# Reading a Binder Interface, One Edit at a Time

## The target and its site

The target is a peptidase S24/S26-type domain from a Chloroflexota bacterium; the S24 family includes LexA-like repressors, which cleave themselves.

Target sequence: MKRQPLEIFSDPEETLDVGHEMEHDNTYALIVEGRSMIEDHICDGDYVVIKPQDTCNNGDIVVAVRLQEGMSGSATLKRFFQEKDHDRVRLQPANSELEPIIIPKSEWDEEWKVQGKVVAIFRQCHAA

The binder is a 64-residue miniprotein built largely from β-strands.

Starting binder sequence: QERLRRAELTIYQEGDILYIILTPADRDPNEKYVEYEVLLLTFVKEGNGWRLDKVEEYSYKEPQ

A model of the two together, with the target as the first chain:
Amino acid sequence: MKRQPLEIFSDPEETLDVGHEMEHDNTYALIVEGRSMIEDHICDGDYVVIKPQDTCNNGDIVVAVRLQEGMSGSATLKRFFQEKDHDRVRLQPANSELEPIIIPKSEWDEEWKVQGKVVAIFRQCHAA
Amino acid sequence: QERLRRAELTIYQEGDILYIILTPADRDPNEKYVEYEVLLLTFVKEGNGWRLDKVEEYSYKEPQ
């Protein structure tokens, strides 16, 4: 059973606080194509709603970009962890087949940014 | 490998009812058909939050 407060799957037991989180200016949606977050139940074809912000907390699912790769497709969806005891940022996929992105703090400060935080996940269900 | 495609998000609130509308914002020009998909979520205010009341999906295909 998923315990994330901003997820909408076919799980009727959860109540979303959509009004507060999704009323921020410039909130937008992306469609996920890929499998990097499947163990956090963000699957290929899901919509993720992004609150634009450049800060986040450990464990947040974020859209992160490497600034020198300002090309289409350079953004990544990962859980963010700042690991002060190792002076680094870890961008963690929720997929045990994939490696985390380990970024020294100095590189993070100069070459990366958080574009926003995932605040909701929606999945279309198709009836036959 | 991983891609994040743009989608259109519309949020409309009327009193104690909140509507969220999601649809893909791009199309593959090489496809035989254009598929229009709309996900409409209706929420009703409940205490300090919102309860999902209804999910509606609309889809159809047209040649391109």
């Amino acid at each position: 059973m998923k315990r994330q407060p901003l997820e909408i799957f076919s799980d009727p037991e959860e109540t979303l606080d959509v009004g507060h989180e999704m009323e921020h200016d410039n909130t937008y949606a992306l469609i996920v194509e890929g499998r990097s977050m499947i163990e956090d139940h963000i699957c290929d074809g899901d919509y993720v709603v992004i609150k634009p912000q450049d800060t986040c907390n450990n464990g947040d699912i974020v859209v992160a970009v490497r600034l020198q790769e300002g090309m289409s497709g350079s953004a990544t969806l990962k859980r963010f962890f700042q690991e002060k005891d190792h002076d680094r940022v870890r961008l963690q996929p929720a997929n045990s087949e994939l490696e985390p992105i380990i970024i020294p703090k100095s590189e993070w400060d100069e070459e990366w940014k958080v574009q926003g935080k995932v605040v909701a996940i929606f999945r279309q269900c198709h009836a036959a | 490998q991983e891609r994040l495609r743009r989608a259109e998000l519309t949020i409309y609130q009327e009193g104690d009812i909140l509507y969220i509308i999601l649809t893909p914002a791009d199309r593959d020009p090489n496809e035989k058909y254009v598929e229009y998909e709309v996900l409409l979520l209706t929420f009703v205010k409940e205490g300090n939050g919102w309860r999902l009341d209804k999910v509606e999906e609309y889809s159809y295909k047209e040649p391109q």

The site on the target combined two exposed strand segments, Glu13 to Asp17 and Ala29 to Glu33, with a greasy surface that included Met22, Tyr47, Val49, Leu77 and Phe122. Acidic residues were scattered through it: Glu13, Glu14, Asp17, Glu23 and Glu33.

The starting binder met this site along several strands. Its Arg3, Arg5 and Ala7 made backbone-to-backbone hydrogen bonds with the target's Glu33, Ile31 and Ala29, while its Trp50 did the same with Leu16. Between these edges, binder side chains such as Leu4, Leu9, Leu22 and Leu41 covered nonpolar target residues.

Both the structures and the outcomes below are computed: a model's judgement of the predicted interface, not a laboratory measurement, decided each result. Every trial edited the baseline, meaning the best design so far, and its edits were carried forward only if the prediction improved.

## Trial 1: L39I

The edit was L39I, on the binder's strand 4. Predicted affinity fell, and the baseline kept Leu39.

Leu39 had packed against the target's Gln124. With isoleucine, the model no longer placed the residue reliably, so its new contacts cannot be read. Leucine and isoleucine are equally greasy and nearly equal in size; the difference may lie in side-chain shape, but the contacts do not settle it.

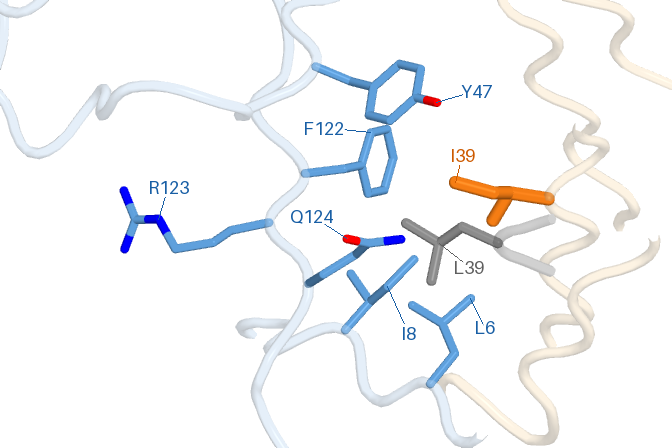
L39I, with the old side chain in gray, the new one in orange, and target residues including Tyr47, Phe122 and Gln124 in blue. These views use one predicted model apiece and draw its polar contacts as dashes; a bond that most other predictions lack is treated as absent in the text.

## Trial 2: L22I and R51A

Two edits came together: L22I on strand 3 and R51A on strand 5. The complex was predicted to be destabilized, so neither was kept.

Leu22 had packed on the target's Tyr47 and Phe122, in the greasy middle of the site. Arg51 had only grazed Thr15. Neither replacement was placed with confidence, so the loss cannot be divided between them. Alanine did remove arginine's positive charge close to an acidic stretch of the target, which may have contributed.

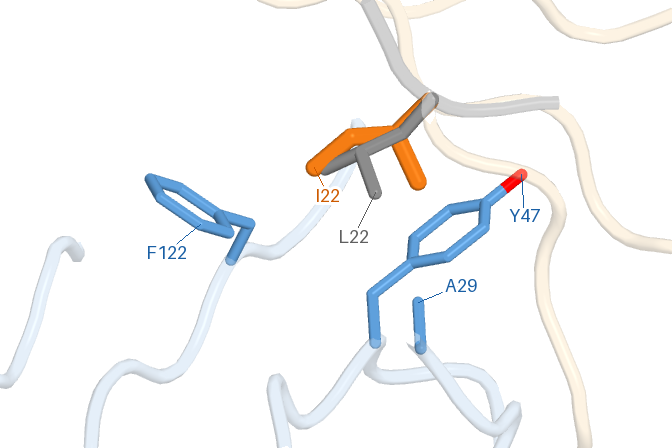
L22I laid onto the earlier design's pose, near the target's Ala29, Tyr47 and Phe122.

## Trial 3: E2D and G49K

This trial joined E2D, in the loop before strand 1, to G49K, at the start of strand 5. The modelled interaction got stronger, and both edits entered the baseline.

Glu2 had hydrogen-bonded to the target's Ser36, packed on Leu77 and formed a salt bridge with Lys78. Asp2 gave up the last two contacts but settled against Glu33, Gly34 and Ser36. Its side chain hydrogen-bonded to the backbone of Arg35 and Ser36, and also to the side chain of Ser36. At position 49, glycine had made no steady contact, whereas lysine packed on Thr15. The shorter acid may have suited this turn of the target better, but the two edits were not separated.

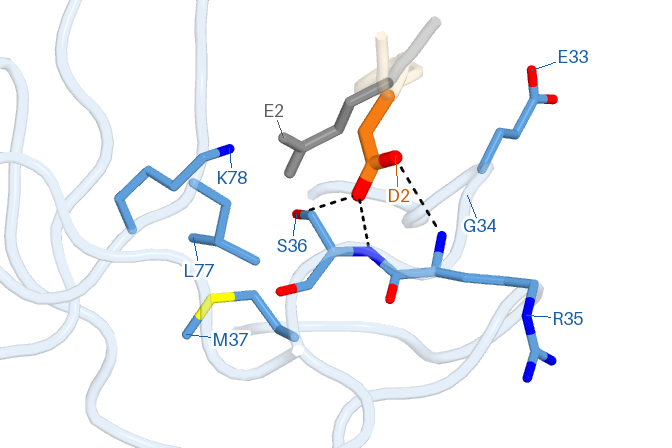
E2D beside the target's Glu33, Gly34, Arg35, Ser36, Leu77 and Lys78.

## Trial 4: L41Y

The single edit was L41Y, on strand 4. It brought a predicted gain, and Tyr41 joined the baseline.

Leu41 had packed on the target's Phe122. Tyr41 kept that contact, added packing on Ile8, and made a side-chain hydrogen bond to the backbone of Arg123. A likely reason is that tyrosine offers both an aromatic ring for the greasy surface and a polar group for the exposed backbone beside it.

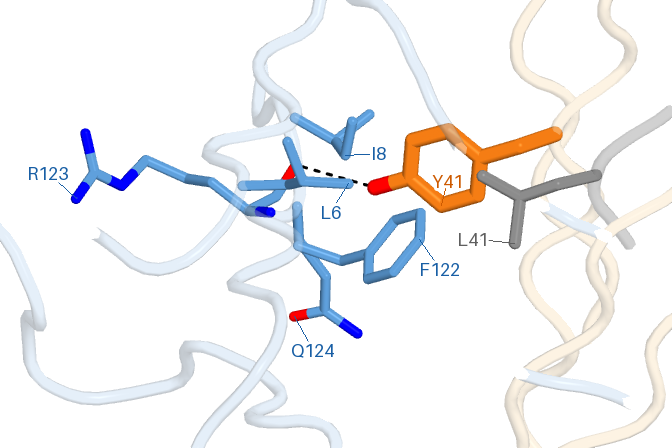
L41Y beside the target's Ile8, Phe122 and Arg123.

## Trial 5: L22V

The edit was L22V, returning to the strand 3 position that faced Tyr47 and Phe122. Predicted affinity dropped sharply, and Leu22 stayed in the baseline.

Valine's position was not modelled confidently, so no replacement contacts can be described. Valine is smaller than leucine, and lost bulk may be part of the answer. Size alone would not account for the earlier loss with isoleucine, although that edit had come with R51A.

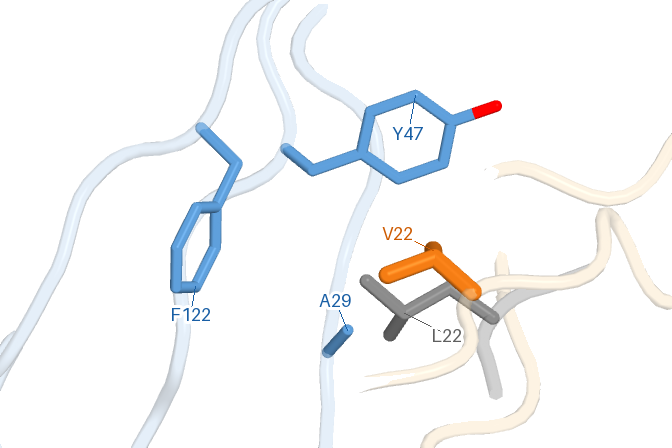
L22V near the target's Ala29, Tyr47 and Phe122.

## Trial 6: I20V and P24A

Both edits, I20V and P24A, lay on strand 3. Together they were predicted to stabilize the complex, and both were carried forward.

Val20 still packed on the target's Phe122, as Ile20 had. Pro24 had touched Ile31, while Ala24 touched Tyr47 instead. Neighbors shifted too: the binder's Phe43 exchanged Ile8 for Phe9 and Phe122, Lys45 came to rest on Val18, and Tyr41 lost its contact with Ile8. The smaller side chains may have let the neighboring strand settle differently, but neither edit can be credited alone.

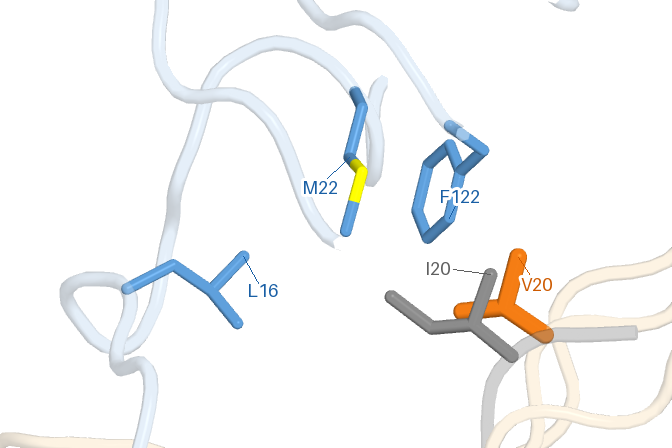
I20V beside the target's Leu16, Met22 and Phe122.

## Trial 7: D2A and Y41L

The edits were D2A, in the loop, and Y41L, which restored the starting residue on strand 4. The result was a large predicted loss, and the baseline was unchanged.

Asp2 had been hydrogen-bonded around the target's Arg35 and Ser36, and Tyr41 to the backbone of Arg123. Neither new side chain was confidently placed. Alanine and leucine cannot form side-chain hydrogen bonds, so losing polar contacts at both ends of the interface probably hurt, though the share of each edit is unknown.

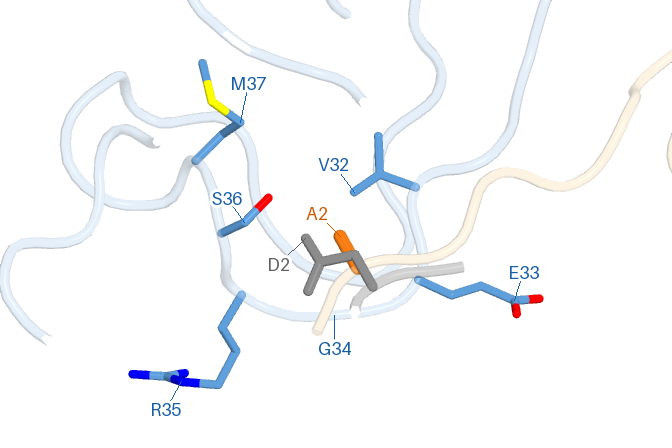
D2A beside the target's Glu33, Gly34, Arg35 and Ser36.

## Trial 8: D2Q and L52F

Here D2Q, in the loop, was paired with L52F, on strand 5. The modelled interaction became much weaker, so both were dropped.

Gln2 kept a hydrogen bond to the target's Ser36 and gained packing on Leu77 plus a side-chain hydrogen bond to that residue's backbone. In exchange it lost Asp2's contacts with Glu33, Gly34 and the backbone of Arg35 and Ser36. Phe52 held Asp11 and Pro12 and added Ser10, but the backbone hydrogen bond with Glu13 disappeared. Gln2 is longer than aspartate and uncharged, which may explain why it reached Leu77 rather than keeping the original network.

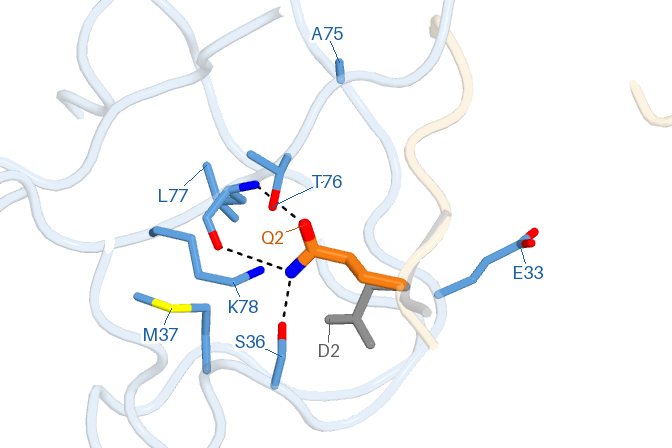
D2Q beside the target's Glu33, Ser36, Leu77 and Lys78.

## Trial 9: R51I and L52D

These neighboring edits, R51I and L52D, both fell on strand 5. Predicted affinity decreased severely, and the baseline held.

Arg51 had by now formed a salt bridge with the target's Glu13 and packed on Glu13 and Thr15; Ile51 made no steady contact. Leu52 had packed on Asp11 and Pro12, with backbone hydrogen bonds to Glu13 and Glu14; Asp52 retained only a faint touch on Lys2. The pair removed a positive charge and added a negative one beside an acidic stretch, a plausible source of repulsion.

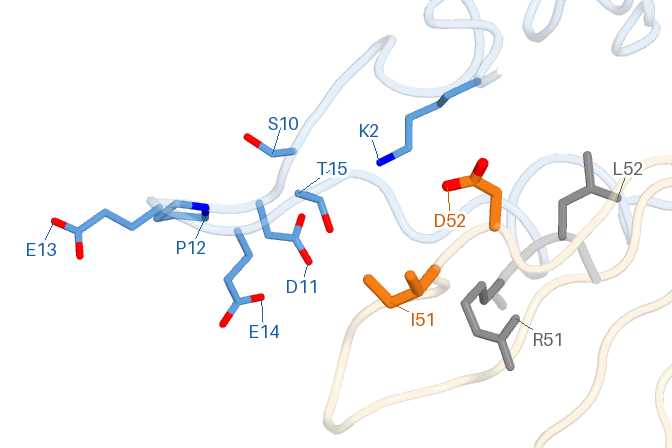
R51I and L52D beside the target's Lys2, Asp11, Pro12, Glu13 and Thr15.

## Trial 10: V34I and K49G

The edits were V34I, on strand 4, and K49G, which put the original glycine back on strand 5. The complex was predicted to be strongly destabilized, and neither edit was retained.

Residue 34 made no steady target contact before or after. Lys49, however, had packed on Thr15 and formed a salt bridge with Asp17, while Gly49 merely brushed Thr15 and Leu16. The adjacent Asn48 also lost its backbone hydrogen bond with Val18. Glycine has no side chain with which to answer Asp17's charge, so K49G is the likelier culprit, though this pairing does not prove it.

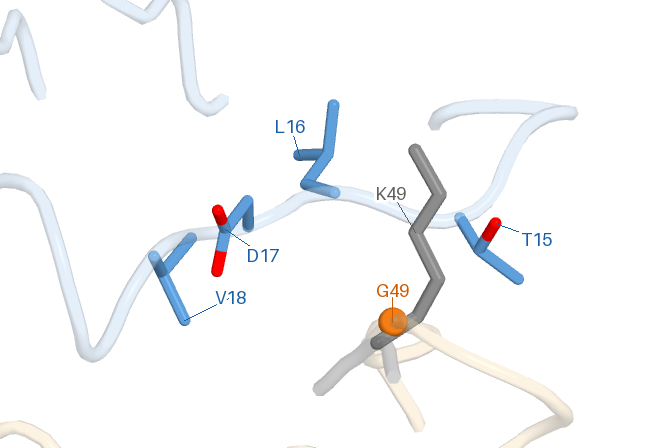
K49G beside the target's Thr15, Leu16, Asp17 and Val18.

## Trial 11: R3L and L9T

R3L, on strand 1, was combined with L9T, on strand 2. This produced a large predicted loss, leaving the baseline as it was.

Arg3 had paired with the target's Glu33 through its backbone. Leu9 had packed on Thr27, Tyr28 and Val49. The model gave no dependable placement for either replacement. Threonine is smaller and more polar than leucine, so it probably filled this greasy spot less well; the effect of R3L remains unclear.

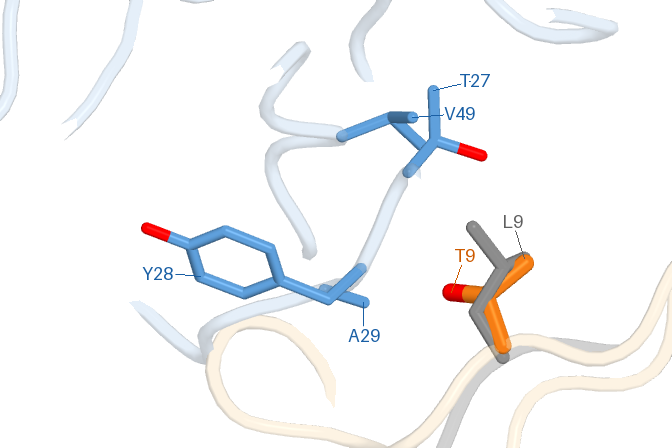
L9T laid onto the earlier design's pose, near the target's Thr27, Tyr28 and Val49.

## Trial 12: K49S and D53E

Both edits, K49S and D53E, were on strand 5. Predicted affinity fell steeply, and Lys49 and Asp53 remained.

Ser49 made no steady contact, so both the packing on Thr15 and the salt bridge with Asp17 were gone. Residue 53 only skimmed Pro12 in either form. The binder's Phe43 also lost contacts with Phe9 and Leu16. Serine is short and uncharged, which suggests that the missing lysine mattered, though D53E was never tested apart from it.

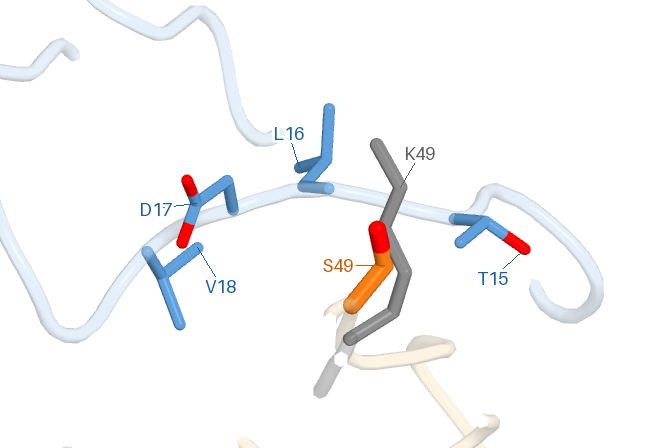
K49S beside the target's Thr15, Leu16, Asp17 and Val18.

## Trial 13: L4S

The only edit was L4S, on strand 1. It was predicted to weaken the complex greatly, so Leu4 stayed.

Leu4 had packed across Leu30, Val32, Ala75, Thr76 and Leu77 of the target. Ser4 kept only Leu30. Because this edit stood alone, the loss belongs to it, and the likely reason is simple: a small polar side chain replaced a large greasy one in a nonpolar pocket.

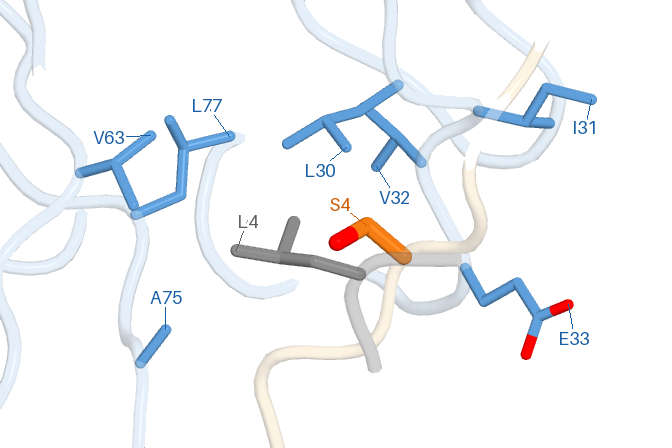
L4S beside the target's Leu30, Val32, Ala75 and Leu77.

## Trial 14: L52F

L52F returned, this time by itself. The modelled interaction got weaker, and the baseline kept Leu52.

Phe52 packed on Ser10 as well as Asp11 and Pro12, yet the backbone hydrogen bonds with Glu13 and Glu14 were both missing. The bulkier ring may have disturbed the strand pairing. The drop was smaller than when L52F accompanied D2Q, which hints that D2Q had done harm of its own.

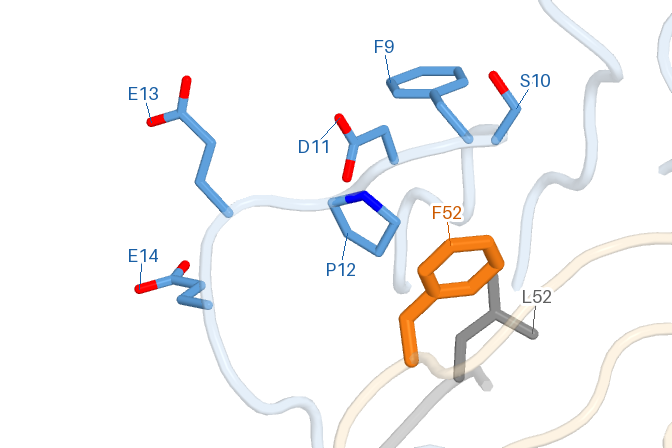
L52F beside the target's Ser10, Asp11, Pro12, Glu13 and Glu14.

## Trial 15: R5E and L9G

R5E, on strand 1, came with L9G, on strand 2. Predicted affinity plunged, and both edits were discarded.

Arg5 had formed a salt bridge with the target's Glu33, besides packing on Ile31 and pairing with its backbone. Leu9 had covered Thr27, Tyr28 and Val49. Neither new residue was placed confidently. Glutamate would bring a negative charge toward Glu33, and glycine has no side chain to cover the greasy patch; either could have contributed.

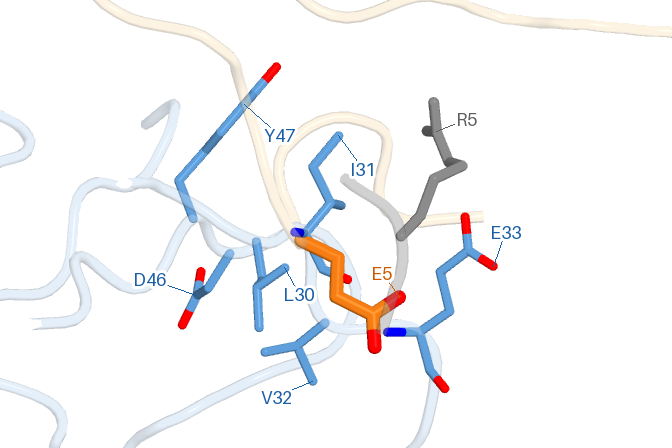
R5E laid onto the earlier design's pose, near the target's Ile31, Glu33 and Tyr47.

## Trial 16: Y41K and D53V

The edits were Y41K, on strand 4, and D53V, on strand 5. A large predicted loss followed, and neither was carried forward.

Lys41 still packed on the target's Phe122, but its side chain hydrogen-bonded to the backbone of Phe9 instead of Arg123. Val53 lost even the light touch on Pro12. Lysine lacks tyrosine's aromatic ring, which may have made it a poorer partner for Phe122, but the pairing leaves the cause open.

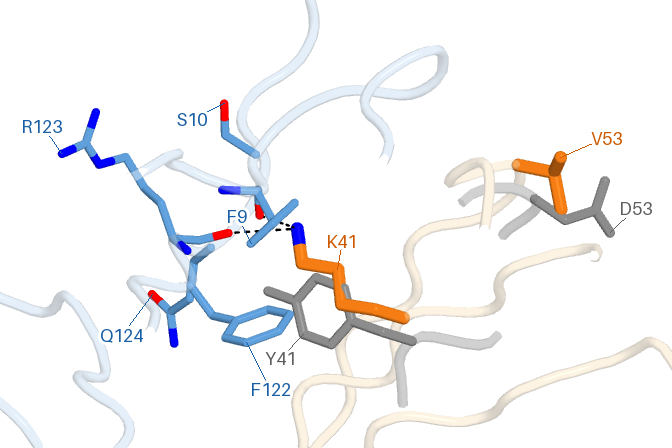
Y41K and D53V near the target's Phe9, Phe122, Arg123 and Gln124.

## The final design

The best design was the baseline left by Trial 6. It carried E2D, G49K, L41Y, I20V and P24A, and its predicted affinity was far higher than the starting binder's.

Final binder sequence: QDRLRRAELTIYQEGDILYVILTAADRDPNEKYVEYEVLLYTFVKEGNKWRLDKVEEYSYKEPQ

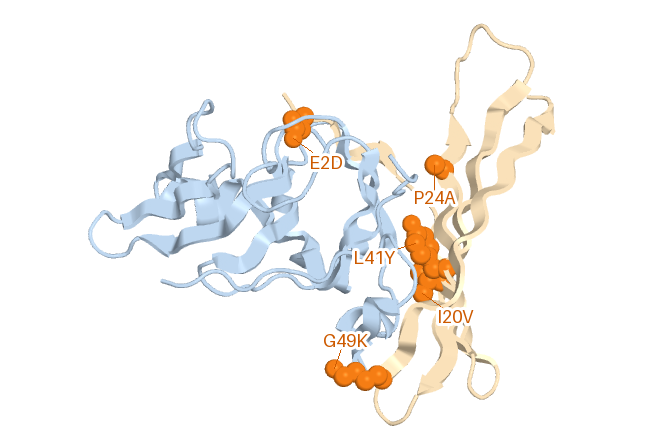
The whole final complex, with the target in pale blue, the binder in pale orange, and side chains that differ from the start as orange spheres.

## What this target wants from a binder

The predictions favored greasy side chains of the right shape over the target's nonpolar surface. Leu4 and Leu22 had the clearest support, since L4S and L22V each caused a large loss alone. Leu39 and Leu52 were also preferred to the single replacements tried alone, isoleucine and phenylalanine. Leu9 probably belongs with them, although both of its edits had partners.

Position 41 favored tyrosine, which combined packing on Phe122 with a hydrogen bond to the backbone of Arg123. Its gain over leucine was seen in isolation. At position 2, aspartate suited the turn around Arg35 and Ser36; alanine and glutamine both accompanied large losses, but always alongside another edit.

Near the acidic residues, positive charge looked valuable: Lys49 facing Asp17, Arg51 facing Glu13, and Arg5 facing Glu33. All of that evidence came from paired edits, so it is suggestive rather than settled. Smaller residues at 20 and 24 were favored only as a pair.

What the predictions advise against is polar or shrunken side chains in the greasy contacts, added negative charge beside Glu13 or Glu33, and bulk at position 52 that may cost backbone pairing. Even a conservative swap deserves caution here, because leucine and isoleucine were not interchangeable at position 39.